Scientist: How does a binder cover a surface where acidic, basic and aromatic side chains lie close together? That is the problem on this DUF309 domain-containing protein from a Chloroflexota bacterium.

The target sequence is MSPRTTLPPLTEDAKREALAKAVREFNSWRFYDCHETLEDVWRAESSDLVDFYQGIIKVAAGFHHLLRGNHKGTVNLLGPALTLLEPYRPSCLGVNVQRLIDEAGACYQRVRELGSQRLSEFDRATLPQIDYGAAPQ

The starting minibinder is QLNRYAWDLYYRVQYLVDPEKDEELRREREGYSPEERRLVREMKEVKKEIERARSEEEKMRAFERLDRLYMRFRRAKRRRKRREQ

Computed backbone of the complex, before any changes:
């Protein structure tokens, strides 16, 4: 059962602006902000892009919890995120999805290897940057 | 389906109601409006209901209520931020 709270549709320009902003937030490690920015887009989306936005939201939320030392939250968010993003390979809406999956996947595997007791050993320099090229379309 | 969204919502609320070692959240909470403070308390209680739920139906009803509280909290936060600008 899905949550029942949805939002009215957004214009294409509003969605584009939100994605660009979310990418900048993600790439600045402002992961909580990134997920808030895309939340409204995700709740307003009715097309097959809904899982694209949710996947990015989950990656951002997963890394947010990673930086706070929450191993369970990290694993439970990143794993499903990679699955959600898979259909959008190699790219979607200007986002290099293949690279995001590959790099976030490496982080996911490393977090699982470390376990909760060794999570502080995670090398934050390996966090992905979203490779994004905005197109007018 | 439930697992895909329920975990998202659960961890968002966990962050908001348990201001552990996050100095930025602690500072942010100092500026919360009375409405924001009330909604955080309500979300914390519903999170506890989720953790103790004995059936999937009970858990789903609690998640639905948590989602509505979270959206109200986001709206309250946006109203405050507009006033501060």
């Amino acid at each position: 059962m899905s949550p029942r709270t949805t939002l009215p549709p957004l214009t294409e320009d509003a969605k584009r602006e939100a994605l660009a902003k979310a990418v900048r937030e993600f790439n600045s490690w402002r992961f909580y902000d990134c997920h808030e920015t895309l939340e409204d887009v995700w709740r307003a989306e009715s097309s097959d892009l809904v899982d694209f936005y949710q996947g990015i939201i989950k990656v951002a939320a997963g890394f947010h919890h990673l930086l706070r030392g929450n191993h369970k939250g990290t694993v439970n968010l990143l794993g499903p995120a990679l699955t959600l993003l898979e259909p959008y390979r190699p790219s979607c809406l200007g986002v290099n999805v293949q690279r995001l999956i590959d790099e976030a996947g490496a982080c996911y595997q490393r977090v699982r290897e470390l376990g909760s007791q060794r999570l502080s050993e995670f090398d934050r320099a390996t966090l992905p940057q979203i490779d994004y090229g905005a197109a007018p379309q | 389906q439930l697992n895909r969204y329920a975990w998202d919502l659960y961890y968002r609320v966990q962050y908001l109601v348990d201001p552990e070692k996050d100095e930025e959240l602690r500072r942010e909470r100092e500026g919360y409006s009375p409405e924001e403070r009330r909604l955080v308390r309500e979300m914390k209680e519903v999170k506890k209901e989720i953790e103790r739920a004995r059936s999937e139906e009970e858990k789903m009803r609690a998640f639905e209520r948590l989602d509505r509280l979270y959206m109200r909290f986001r709206r309250a936060k946006r109203r405050r931020k507009r006033r501060e600008q």

Colleague: All structures and outcomes here are computed, with nothing measured experimentally. Initially, the binder's first helix lies against target Tyr32, Trp42, Lys58 and His65, while its fourth meets the target's N-terminal loop and acidic Glu36, Glu39 and Asp40.

Scientist: What do the binder mutations Tyr5Asn, Gln14His and Tyr70Lys do?

Colleague: The variant ranks worse than the start. In helix 1, Tyr5 originally rests against target Pro3 and Trp42, and Gln14 hydrogen-bonds to target Asn70; Tyr70 in helix 4 makes only glancing contact. Losing aromatic packing may hurt, but the variant cannot be placed reliably.

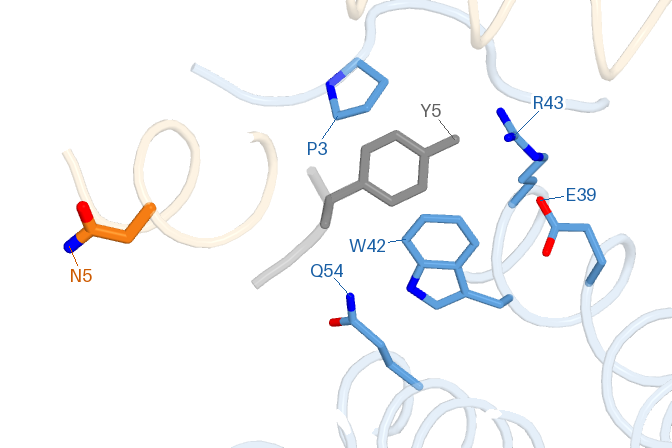
Tyr5Asn laid onto the earlier pose near target Pro3 and Trp42, with the old side chain gray, the new orange and target residues blue. In every panel, a dashed line is a polar contact in that particular model; the discussion ignores those that don't recur across predictions.

Scientist: What about Arg12Met, Leu25His and Glu64Arg?

Colleague: Predicted binding is much stronger, and all three carry forward. Arg12 in helix 1 pairs with target Glu39 but sits near the positive target Arg43. Methionine instead nestles against target Tyr32, His35 and Ala61, plausibly replacing repulsion with nonpolar packing. Binder Tyr70 also gains hydrogen bonds. Positions 25 in helix 2 and 64 in helix 4 make little or no contact, though no mutation is isolated.

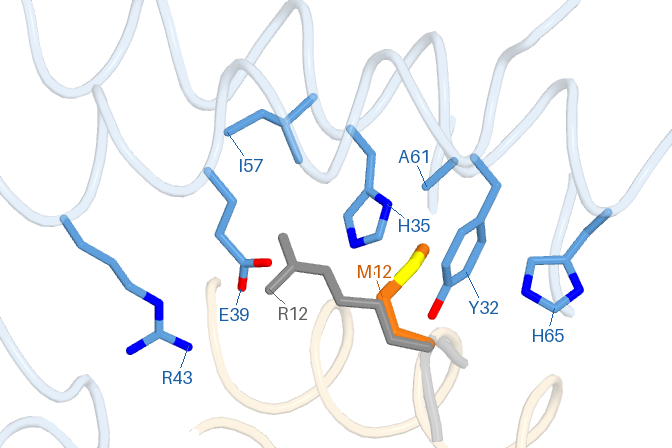
Arg12Met among target Tyr32, His35, Glu39, Arg43 and Ala61.

Scientist: And adding Tyr5Trp and Asp8Thr in helix 1?

Colleague: Computed binding goes up, making this the running best. The larger ring keeps target Arg4 and Trp42, adds Pro3, and exchanges a hydrogen bond to target Arg43 for a backbone one with Gln54. Thr8 trades a salt bridge with target Lys58 for a hydrogen bond and touches target Leu77. Both may improve the nonpolar fit.

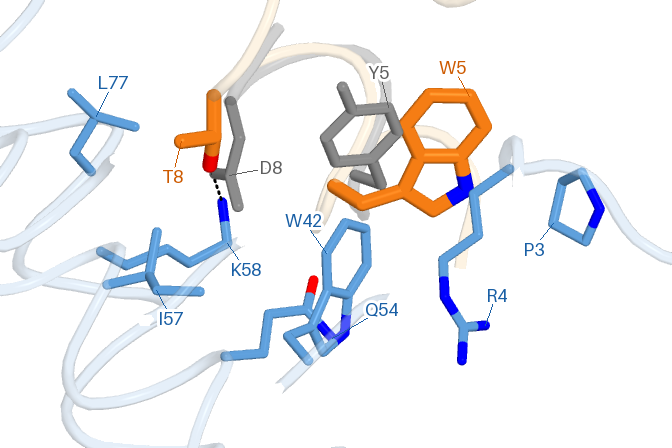
Tyr5Trp and Asp8Thr beside target Pro3, Trp42, Lys58 and Leu77.

Scientist: How do Arg4Leu and Arg74Leu fare?

Colleague: Predicted binding is weaker. In helix 1, Leu4 gives up a salt bridge to target Asp51 for contact with Pro80 and Leu84. In helix 4, Leu74 stays against the target's acidic patch but loses bridges to Glu36, Glu39 and Asp40, probably leaving those charges poorly compensated.

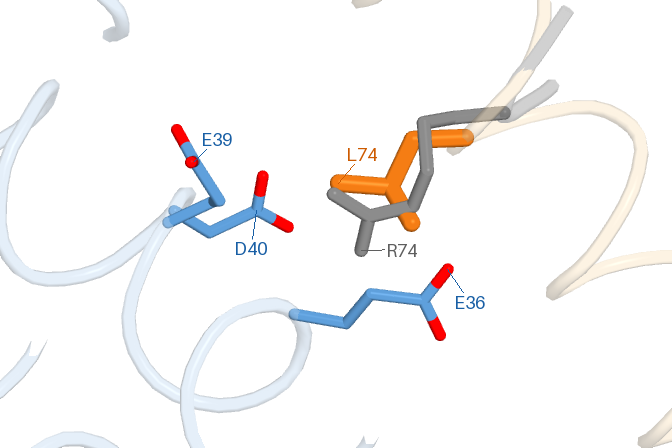
Arg74Leu facing target Glu36, Glu39 and Asp40.

Scientist: What happens with Met71Gln, Arg74Tyr and Lys77Phe in helix 4?

Colleague: That variant ranks far worse. In the running best, Met71 lies against target Thr5, Leu7 and Arg43, while Arg74 and Lys77 pair with the acidic patch. Removing both charges is a plausible cause, but there is no dependable pose to inspect.

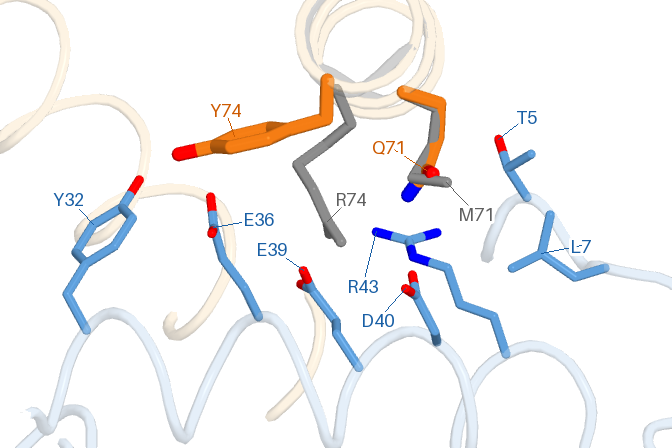
Arg74Tyr and Met71Gln laid onto the earlier pose near target Leu7, Glu36, Asp40 and Arg43.

Scientist: And Arg4Lys, Met71Phe and Arg74Gln?

Colleague: Computed binding goes down. Lys4 preserves the bridge to target Asp51, and Phe71 keeps methionine's partners. Gln74 hydrogen-bonds to target Glu36 but cannot form salt bridges, so the missing charge is again a suspect.

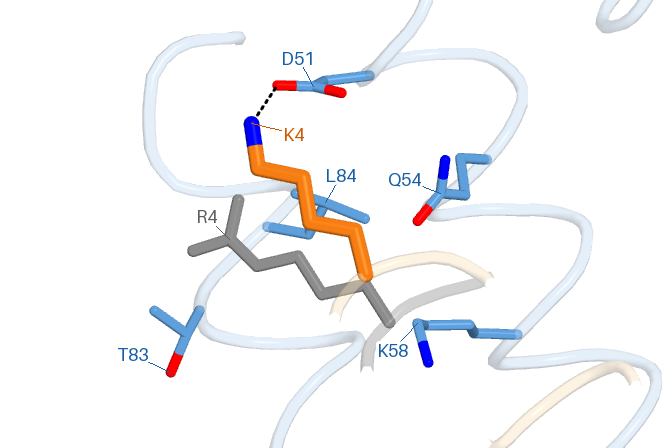
Arg4Lys near target Asp51, Lys58 and Leu84.

Scientist: What follows from Leu16Met and Arg64Lys?

Colleague: The variant is inferior by the score. Before and after, position 16 in helix 1 only grazes target Tyr32, as position 64 does target Pro3. Some contacts disappear elsewhere, but those at the mutated sites do not explain the result.

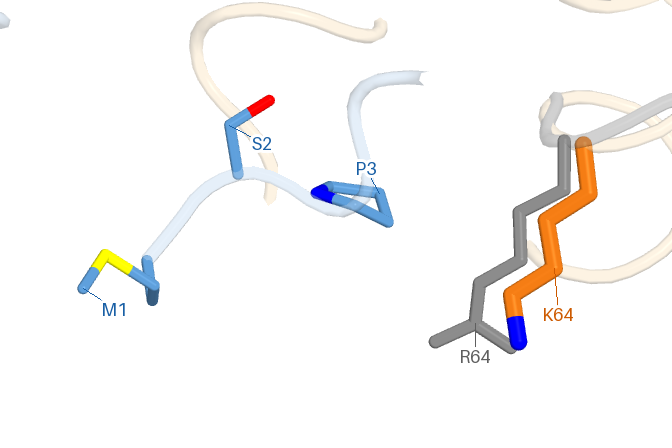
Arg64Lys beside target Met1, Ser2 and Pro3.

Scientist: How about Met12Leu with Asp22Glu?

Colleague: Predicted binding is greatly reduced. Branched Leu12 retains target Tyr32 and His35 but loses Ala61 and His64. In the loop after helix 1, Glu22 keeps the salt bridge to target Arg68, yet loses aspartate's packing there and its hydrogen bond to target His64. Shape may matter even when chemical class is conserved.

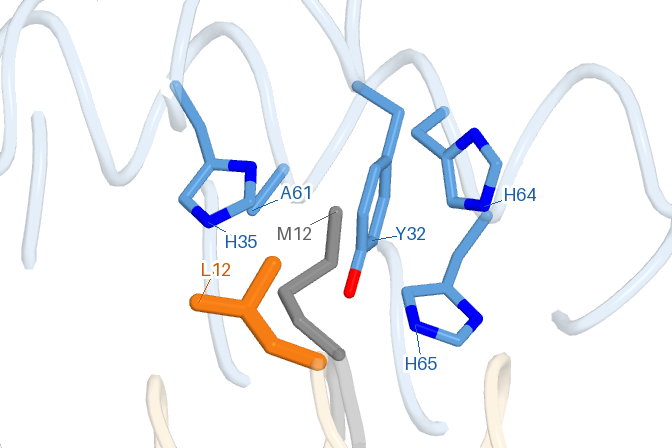
Met12Leu among target Tyr32, His35, Ala61 and His64.

Scientist: What do Trp5Met and His25Phe give?

Colleague: Weaker predicted binding. Met5 still meets target Trp42 but no longer covers target Pro3 and Arg4. Phe25 keeps histidine's contact with target Tyr32 and adds His64, while binder Asp22 loses its hydrogen bond there. The added packing apparently cannot offset the losses.

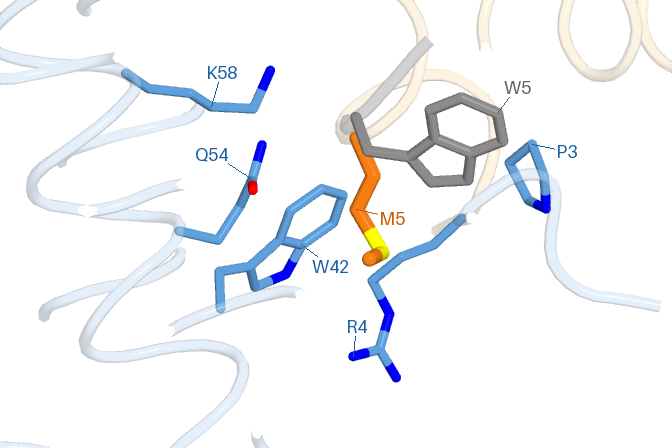
Trp5Met near target Pro3, Arg4 and Trp42.

Scientist: And Arg4Met, Leu16Phe and Arg74Lys?

Colleague: Computed binding goes down sharply. Met4 loses the bridge to target Asp51 and touches Pro80, while Phe16 settles against target Tyr32. Lys74 bridges target Glu39 and Asp40 but misses Glu36 and approaches the positive Arg43. Arginine's broad guanidinium group may span this patch better, although the other mutations could contribute.

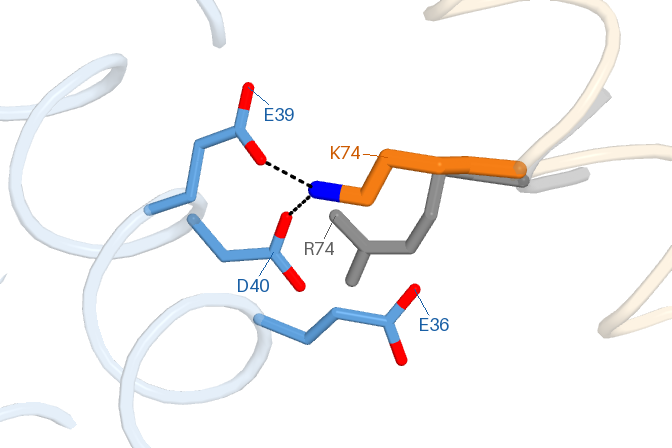
Arg74Lys facing target Glu36, Glu39 and Asp40.

Scientist: Where do Trp5Thr and Asp67Tyr land?

Colleague: They rank far worse. Small Thr5 keeps target Trp42 and Gln54 but loses target Pro3 and Arg4. Asp67 in helix 4 hydrogen-bonds to target Thr5 and pairs with Arg43, whereas tyrosine merely leans on that arginine. Both mutations thus remove contacts with the target's N-terminal loop, which may explain the large drop.

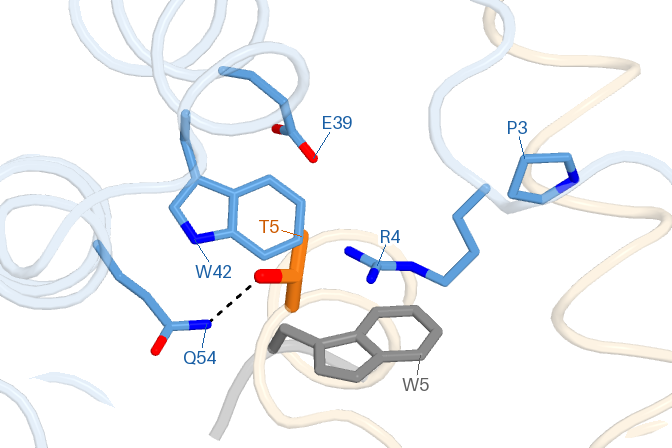
Trp5Thr beside target Pro3, Arg4, Trp42 and Gln54.

Scientist: What about Arg4His, Met12Ala and His25Met?

Colleague: Predicted binding is essentially unchanged, so the running best stays. His4 exchanges the bridge to target Asp51 for packing against Lys58, Pro80 and Leu84. Ala12 has just a backbone hydrogen bond with target Tyr32, and Met25 has no lasting contact. Gains may balance losses, or removing Arg12 may have mattered more than adding methionine.

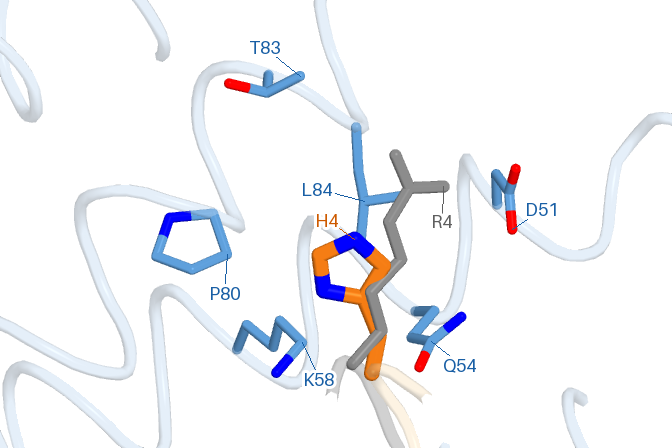
Arg4His among target Asp51, Lys58, Pro80 and Leu84.

Scientist: How do Asp22Arg and Arg64Ile compare?

Colleague: They are inferior by the score. Arg22 hydrogen-bonds to the backbone of target Leu67, but forfeits the bridge to target Arg68 and sits near target Arg124. A positive charge seems ill suited to these basic neighbours. Ile64 loses only a faint contact with target Pro3.

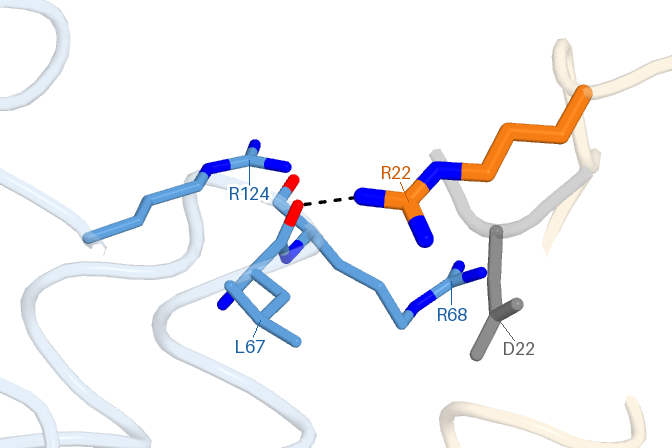
Asp22Arg near target Leu67, Arg68 and Arg124, with the old binder laid onto the new pose.

Scientist: And Asn3Ser with Lys77Met?

Colleague: Predicted binding is reduced. Ser3, just before helix 1, gains a backbone hydrogen bond with target Lys58. Neutral Met77 gives up the salt bridge to target Glu36, which may outweigh that gain.

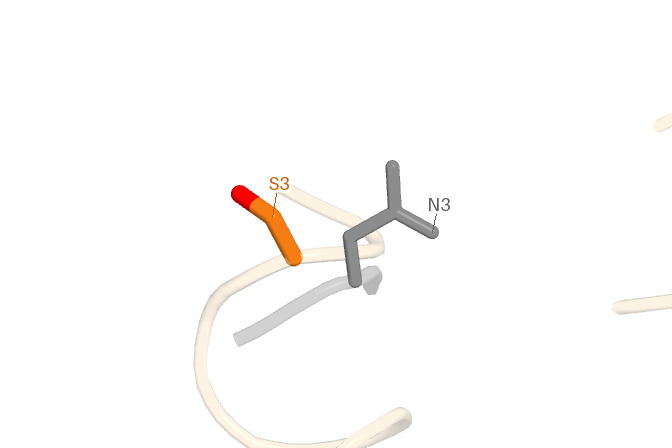
Asn3Ser, with no target residue close enough to be drawn.

Scientist: What comes of Trp5Asp and Tyr15His?

Colleague: The variant ranks worse. Asp5 keeps target Trp42 and hydrogen-bonds to target Ser2, but leaves the neighbouring Pro3 and Arg4. In helix 1, Tyr15 spans target Tyr32, His64, His65 and Arg68; histidine reaches only the first two, adding a hydrogen bond to His64. Lost aromatic surface is a likely cost.

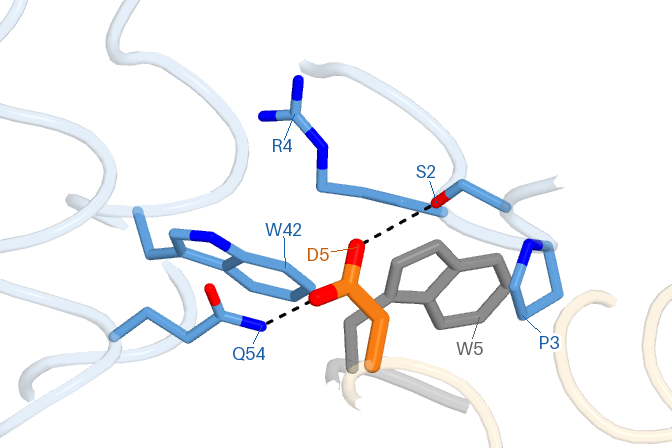
Trp5Asp near target Ser2, Pro3, Arg4 and Trp42.

Scientist: How about Arg4Asp and Leu16Ile?

Colleague: Predicted binding is improved, and both mutations join the running best. Asp4 loses the bridge to target Asp51, keeps the backbone hydrogen bond with target Lys58 and now lies against that lysine. Its negative charge may suit this neighbour, though no salt bridge appears. Ile16 still only brushes target Tyr32, and binder Lys21 gains a hydrogen bond to target Asn70. Neither mutation can take sole credit.

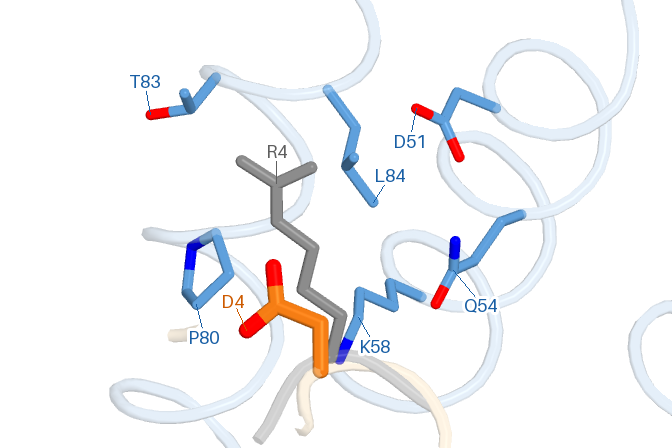
Arg4Asp beside target Asp51, Gln54 and Lys58.

Scientist: What do Glu23Pro, Glu57Ala and Lys77Arg do?

Colleague: Computed binding goes down. Arg77 preserves the bridge to target Glu36, and positions 23 in helix 2 and 57 in helix 4 have no stable target contact either way. Binder Tyr15 loses contacts with target His65 and Asn70, but the mutated sites offer no clear explanation.

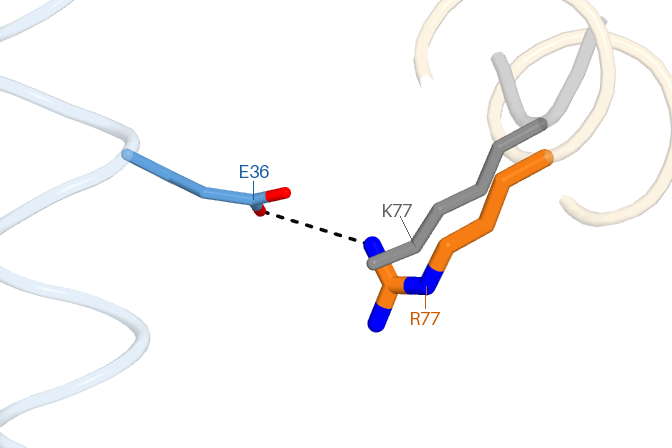
Lys77Arg facing target Glu36.

Scientist: Which design is best overall?

Colleague: The one carrying Arg4Asp, Tyr5Trp, Asp8Thr, Arg12Met, Leu16Ile, Leu25His and Glu64Arg. It ranks far better than the start, with a confidently predicted interface.

Its sequence is QLNDWAWTLYYMVQYIVDPEKDEEHRREREGYSPEERRLVREMKEVKKEIERARSEEEKMRAFRRLDRLYMRFRRAKRRRKRREQ

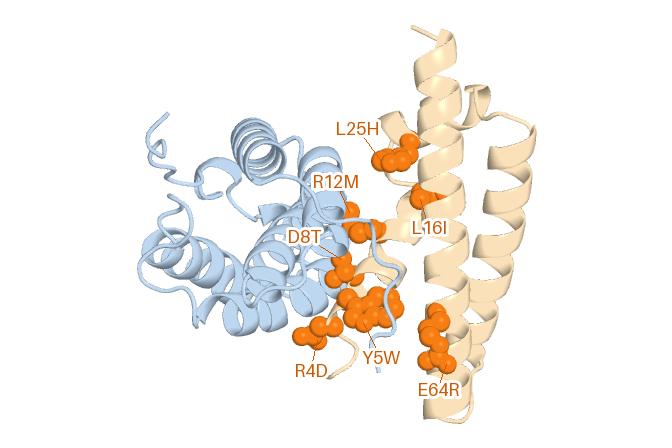
The whole final complex, with the target pale blue, the binder pale orange and side chains that differ from the start as orange spheres.

Scientist: So what does this target want from a binder?

Colleague: The mutations come in groups, so individual preferences are inferences. Along helix 1, the predictions favor large aromatics, with Trp5 against target Pro3 and Trp42, and Tyr15 against target Tyr32 and His64. Binder Tyr11 also packs broadly but is never varied. Uncharged Thr8 and Met12 fit between the ends of this face, and position 4 accepts aspartate beside target Lys58.

Around that core, the predictions favor matched charges: Asp22 against target Arg68, Asp67 against target Arg43, and Arg74 and Lys77 over the acidic patch, with nonpolar Met71 against target Leu7. They argue against shrinking the aromatics at binder positions 5 and 15, placing arginine at 12 or 22, neutralizing 67, 74 or 77, or assuming that a side chain of the same charge will fit equally well.